Interviewer: The target is an HTH hxlR-type domain-containing protein: MENPESPAKAPAASIPDVFDPTCSSRHALELIAGKWPMLIISALEGGPMRNAALMRRLGDISQKMLTQTLKELERNGLVIREDKKTVPPHVEYSLSPIGRSLSETLLVLDRWAETHFGALDVARERYDAERDK

The starting design is an 83-residue minibinder: HKTKEELHKELYEAYDEVMEAAKDENQKVKDSNNAQLDAVGAAGQSLEEFQKVVDEFRPAYNKVWAKQDRITEAYYEGLKAIN

In silico complex, binder last:
């Protein structure tokens, strides 16, 4: 059934703005704005992983938090859950095409964090030392 | 005479072997990309230089991901044949 107005892929009157709390681009940013969503996306960059492998890679995530975050990422189309239908069951999680695009962006962010953590530690220590005088 | 369960297990094992090799290829691409990003970071370069590295490696990532997609497609074709 076709829409009478013909579908428009990108309405001209709708400009994305992450500072507009009702904009879809703002909601997308909020979706991934926690440590676990970003780390899961980064971990899945290399290909499909099972729940246990993700737990081991992330290190300090609880099972409840991992399950909850994976469901939200799946619900929003960033992660694909695949039942491989074996006995015993194997379920794998992988990135969707949009999730892969995000993982590329996160690679730069991850490297930035890994490169600059020392400078961040120094700044924090200096700040804390000033407050402890 | 194999059961559907045995056929599924054999199919998954074949898939897993090939996918693990494809994931190793992805890791090699990632290692190269990271080495280049490290060089940019050590030189104190701008965000633009980081972006150039990502842009240069995108085709290699796309190739490895496309391979993983074909492996996944083959797995589901095999499942259809069993069922």
């Amino acid at each position: 059934m076709e829409n009478p107005e013909s579908p428009a892929k990108a309405p001209a009157a709708s400009i994305p703005d992450v500072f507009d709390p009702t904009c879809s681009s703002r909601h997308a940013l909020e979706l991934i704005a926690g440590k676990w969503p970003m780390l899961i996306i980064s971990a899945l960059e290399g290909g499909p992983m099972r729940n246990a492998a993700l737990m081991r890679r992330l290190g300090d995530i609880s099972q409840k938090m991992l399950t909850q975050t994976l469901k939200e990422l799946e619900r929003n189309g960033l992660v694909i859950r695949e039942d491989k239908k074996t006995v015993p069951p194997h379920v794998e999680y992988s990135l969707s095409p949009i999730g892969r695009s995000l993982s590329e962006t996160l690679l730069v962010l991850d490297r930035w964090a890994e490169t600059h953590f020392g400078a961040l530690d120094v700044a924090r220590e200096r700040y804390d030392a000033e407050r402890d005088k | 005479h194999k059961t559907k369960e045995e056929l599924h297990k054999e199919l998954y094992e074949a898939y897993d072997e090939v996918m693990e090799a494809a994931k190793d290829e992805n890791q090699k691409v990632k290692d190269s990309n990271n080495a280049q990003l490290d060089a940019v970071g050590a030189a104190g370069q701008s965000l633009e230089e980081f972006q150039k590295v990502v842009d240069e490696f995108r085709p290699a990532y796309n190739k490895v991901w496309a391979k993983q997609d074909r492996i996944t497609e083959a797995y589901y074709e095999g499942l259809k044949a069993i069922n």

Where do they meet?

Designer: Two binder helices cover a site that includes the target's E45, its G46 to P48 loop, a helical face from R100 to R111, and the strands and loop from E82 to E92. All structures and binding effects here are computed, not measured.

Interviewer: The first round is Y to T at position 12. What does the tyrosine do?

Designer: It rests against the target's K84, T86 and H90 and hydrogen-bonds to E92. With threonine, the modelled interaction gets much weaker. No reliable binding pose emerges, probably because threonine is too short to reach those partners.

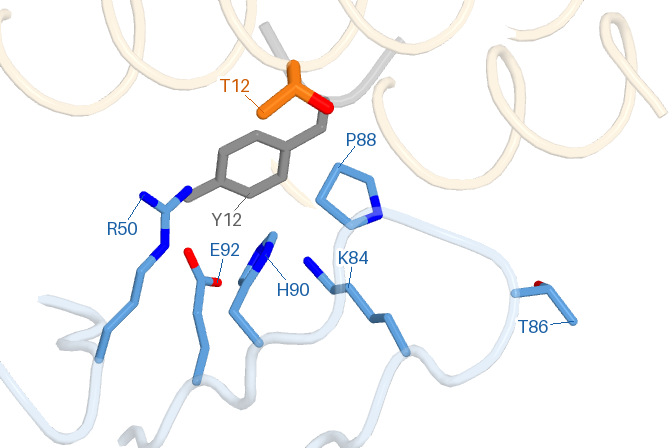
Y to T at position 12, with the old side chain gray, the new one orange, and target residues including K84, T86, H90 and E92 blue. Here and below, any dashes link polar atoms that lie close in one sampled model; the discussion ignores those that don't recur across predictions.

Interviewer: What about T to E at position 72 with Y to H at position 76?

Designer: Both old residues graze the target around E82 and K84. The pair is predicted to be harmless but no better, so the start remains the incumbent. H76 hydrogen-bonds to the target's E82, while E72 forms a salt bridge with K84 but sits near the acidic E82 and E92. The binder's Y15 also loses its packing against E92, so gains and costs may cancel.

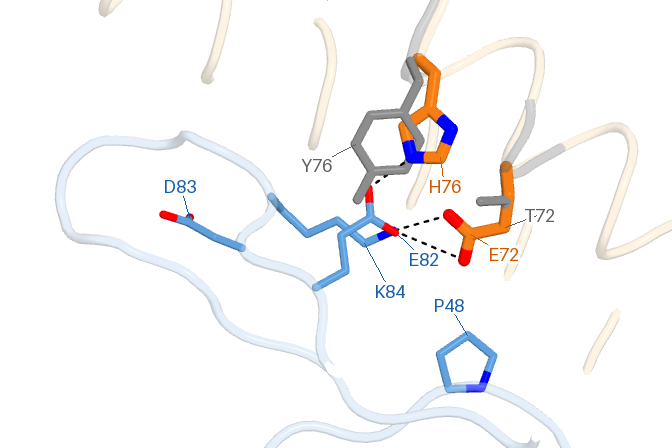
T to E at position 72 and Y to H at position 76, beside target residues E82, D83 and K84.

Interviewer: And N to L at position 26?

Designer: N26 lies against the target's G46. The variant is predicted to bind far worse and cannot be placed with confidence. Leucine's branched shape may fit poorly against this loop.

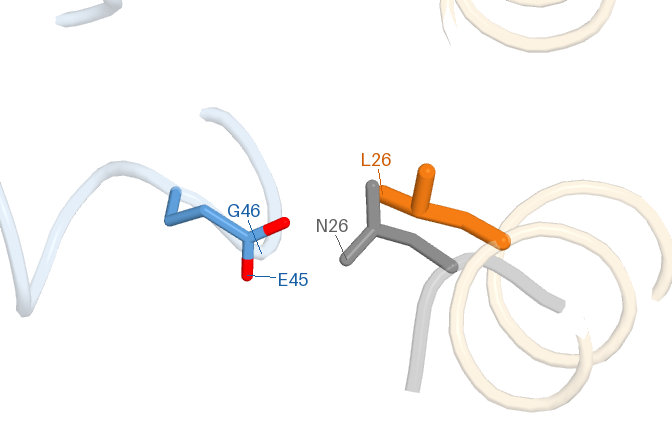
N to L at position 26, near the target's E45 and G46.

Interviewer: How does K to Y at position 30 fare?

Designer: K30 sits near another positive charge, the target's R57. Predicted affinity hardly moves, and lysine stays. Tyrosine contacts the target's E45 and L107, and hydrogen bonds appear elsewhere, so the contacts don't explain the lack of gain.

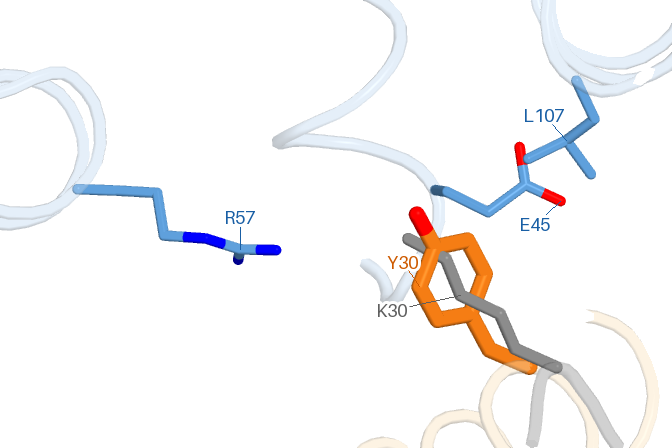
K to Y at position 30, with target residues E45, R57 and L107.

Interviewer: What happens with A to P at position 21?

Designer: A21, in the binder's first helix, has no consistent contact with the target. Proline is predicted to be very harmful, leaving the pose uncertain. It lacks a backbone amide hydrogen and probably disrupts the helix that positions the contacting residues.

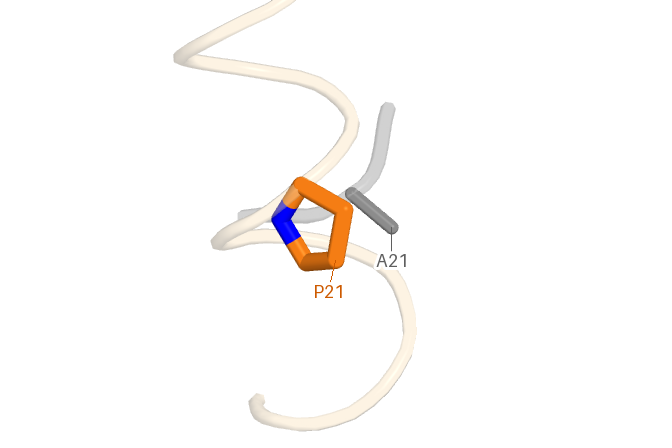
A to P at position 21, with the variant laid onto the incumbent's pose and no target residue close enough to draw.

Interviewer: And D to W at position 38?

Designer: D38 forms a salt bridge with the target's R111. The replacement is expected to reduce affinity. There is no dependable pose, but losing the charge pair or adding bulk could be responsible.

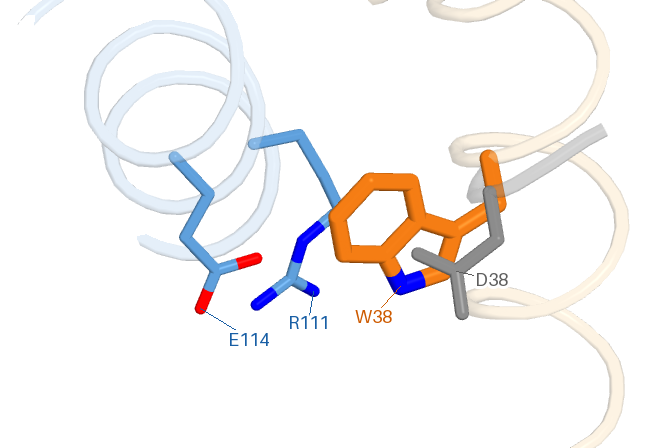
D to W at position 38, near the target's R111 and E114.

Interviewer: This round combines V to K at position 54 with D to E at position 69.

Designer: V54 nestles against the target's E104 and V108, and D69 pairs with its R100. The modelled interaction gets weaker, with no clear placement. Lysine may suit a partly nonpolar patch badly, or the longer glutamate may misalign the salt bridge. The two effects can't be separated.

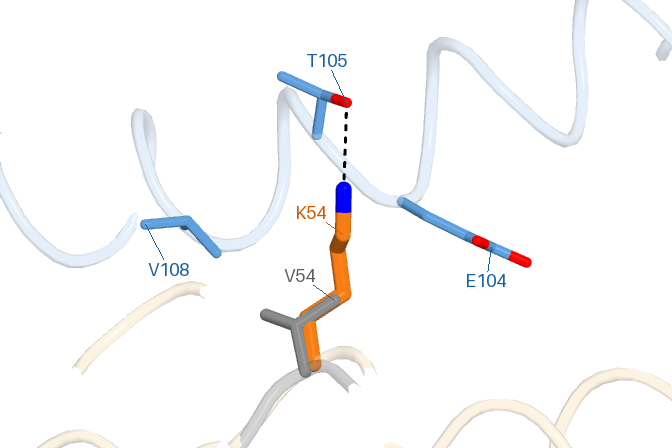
V to K at position 54, beside target residues E104, T105 and V108.

Interviewer: What about W to L at position 65 with Q to N at position 68?

Designer: W65 leans on the target's E45 and R100 and hydrogen-bonds to the E45 backbone, while Q68 bonds to the G46 backbone. This variant is predicted to bind much worse. Its pose is unresolved, perhaps because both smaller side chains fall short of the target.

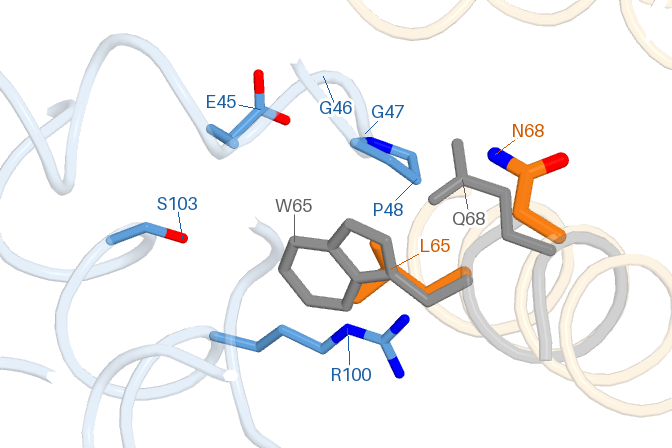
W to L at position 65 and Q to N at position 68, laid onto the incumbent's pose near the target's E45, G46 and R100.

Interviewer: And E to Y at position 5 with W to D at position 65?

Designer: E5 only brushes the target's V87, and W65 has the contacts just described. The pair is expected to reduce affinity sharply, and no trustworthy pose results. Swapping a large ring for an acid beside the target's E45 is a plausible cause, though position 5 may contribute. The start is still the incumbent.

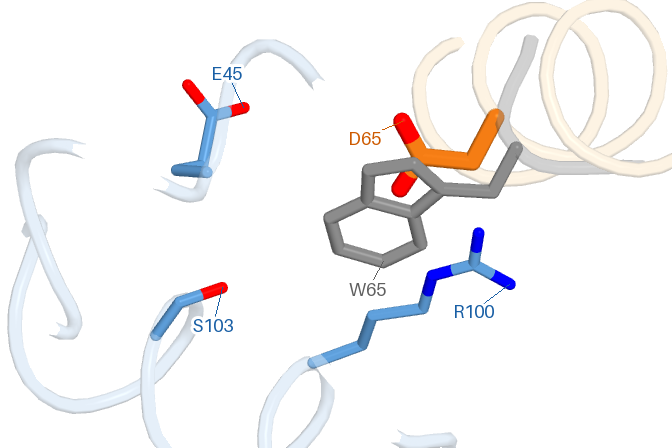
W to D at position 65, laid onto the incumbent's pose beside target residues E45, R100 and S103.

Interviewer: What does N to I at position 33 do?

Designer: N33 makes glancing contact with the target's L107. Isoleucine is predicted to be helpful, and this variant becomes the incumbent. I33 settles against L107, which probably prefers a nonpolar neighbor to a polar amide.

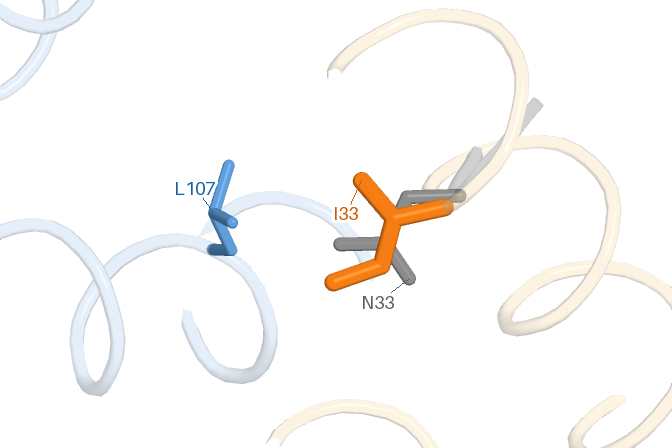
N to I at position 33, next to the target's L107.

Interviewer: What about W to F at position 65 with Q to M at position 68?

Designer: The old residues hydrogen-bond to the target backbone at E45 and G46, and W65 also lies against E45 and R100. The modelled interaction is about as strong as the incumbent's, and neither replacement is kept. F65 retains that packing, M68 meets the target's G47, and the binder's N26 gains a bond to the G46 backbone. The original hydrogen bonds thus seem dispensable when an aromatic ring and a long side chain fill these positions.

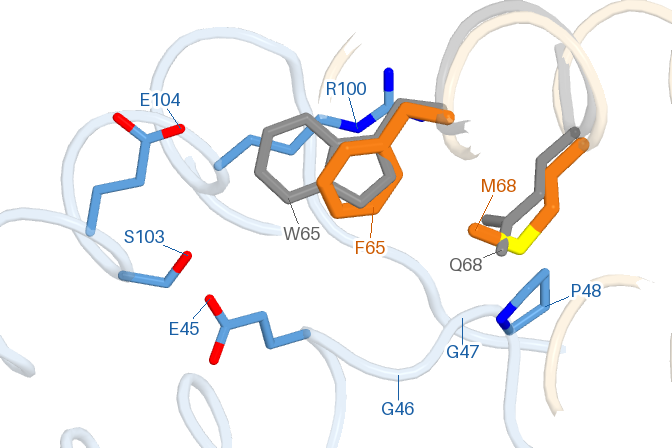
W to F at position 65 and Q to M at position 68, with target residues including E45, G46, G47 and R100.

Interviewer: And K to E at position 9 with N to F at position 26?

Designer: K9 has no lasting target contact, and N26 lies against the target's G46. Together the replacements are expected to enhance affinity, and both join I33 in the incumbent. E9 skims the target's T86, V87 and H90, while F26 covers E45 and G46. The binder's K30 gains a salt bridge to E45, as its Y61 and W65 stop packing there. A flat ring may fit this loop where leucine doesn't, but neither replacement is tested alone.

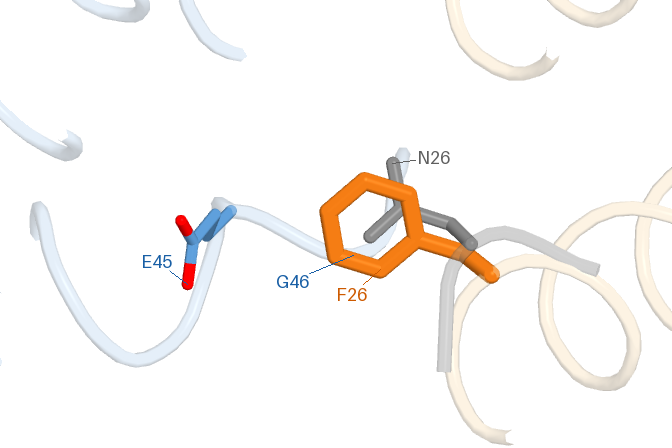
N to F at position 26, near the target's E45 and G46.

Interviewer: How about Y to K at position 61?

Designer: In the incumbent, Y61 rests against the target's E104. With lysine the modelled interaction gets stronger, so it is carried forward. K61 keeps that contact and forms salt bridges with both E45 and E104, although the binder's W65 loses contact with E104. A flexible positive side chain likely suits the space between two acids.

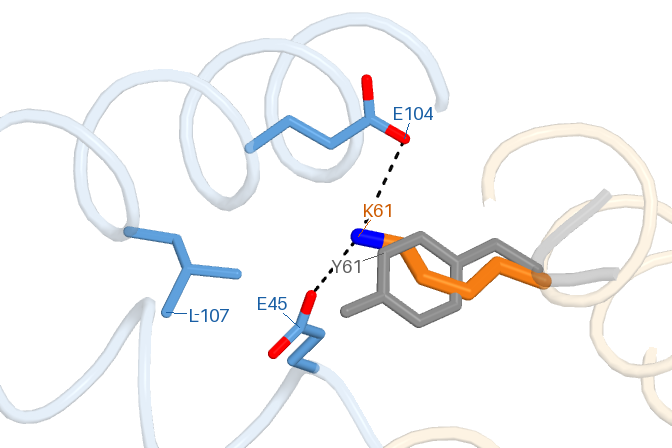
Y to K at position 61, with target residues E45, E104 and L107.

Interviewer: And H to Q at position 8?

Designer: H8 hydrogen-bonds to the backbone of the target's K85. The replacement is predicted to be harmless, without benefit, so histidine stays. Q8 only grazes K85 and T86, suggesting that the bond contributes little.

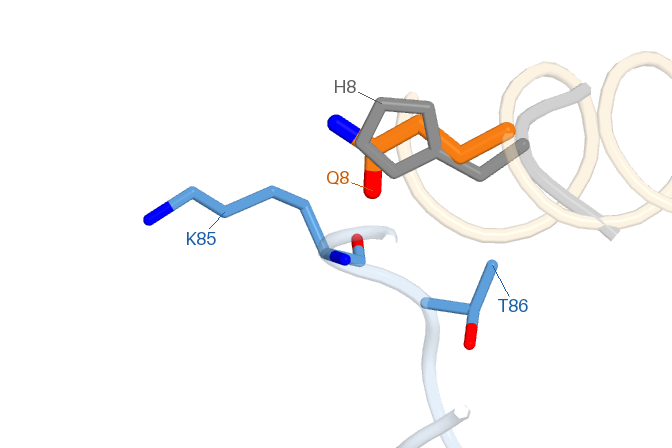
H to Q at position 8, beside the target's K85 and T86.

Interviewer: What about Y to R at position 76?

Designer: Y76 lightly contacts the target's E82, D83 and K84. The variant is predicted to bind about as well, and the incumbent stands. R76 forms a salt bridge with E82, perhaps too exposed to water to add much.

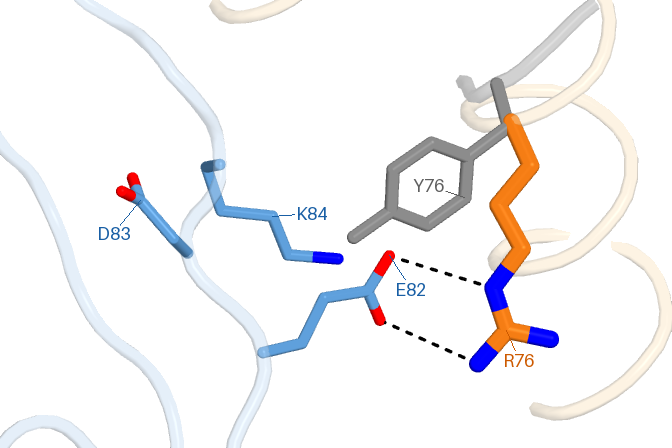
Y to R at position 76, near target residues E82, D83 and K84.

Interviewer: And the opposite charge, Y to E at position 76?

Designer: The same light tyrosine contacts are at stake. Expected affinity is essentially unchanged, and tyrosine stays. E76 sits near the target's E82 with no evident penalty for the like charge, so this position appears tolerant.

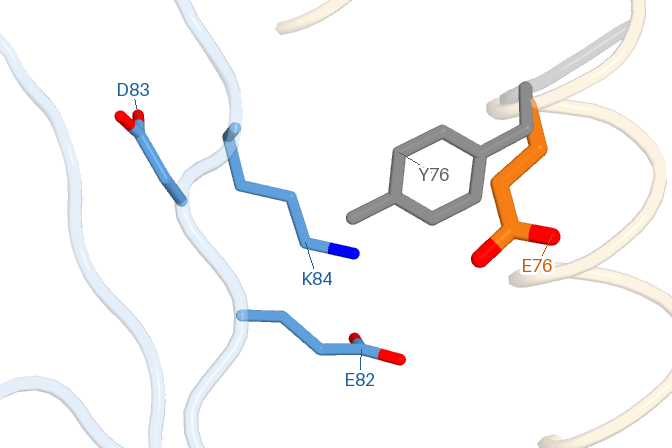
Y to E at position 76, near target residues E82, D83 and K84.

Interviewer: Which design ranks best overall?

Designer: The one carrying E9, F26, I33 and K61. It has a confidently modelled interface and is predicted to bind far better than the start: HKTKEELHEELYEAYDEVMEAAKDEFQKVKDSINAQLDAVGAAGQSLEEFQKVVDEFRPAKNKVWAKQDRITEAYYEGLKAIN

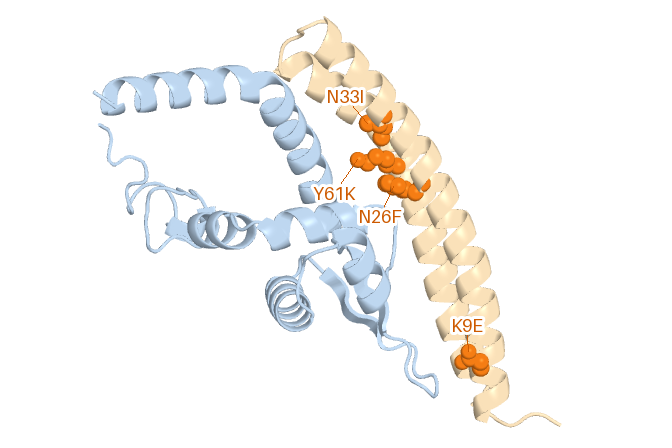
The whole final complex, with the target pale blue, the binder pale orange, and side chains that differ from the start as orange spheres.

Interviewer: So what does this target want from a binder?

Designer: The predictions favor aromatic side chains at binder positions 12 and 65: tyrosine reaching the target's K84, H90 and E92, and tryptophan or phenylalanine against its R100. They favor lysine at 61, between the target's E45 and E104, and nonpolar isoleucine at 33, although its contact with L107 is not prominent in the final complex. Phenylalanine at 26 is favored at least alongside glutamate at 9. They also support keeping aspartate at 38 for the target's R111 and, less certainly, valine at 54 and aspartate at 69.

Binder positions 8, 30, 72 and 76 tolerate the replacements tried, and extra contacts there bring no predicted gain. The predictions argue against proline within the first helix, a short side chain at 12, leucine at 26, and shrinking 65 and 68 together, and probably against an acid at 65.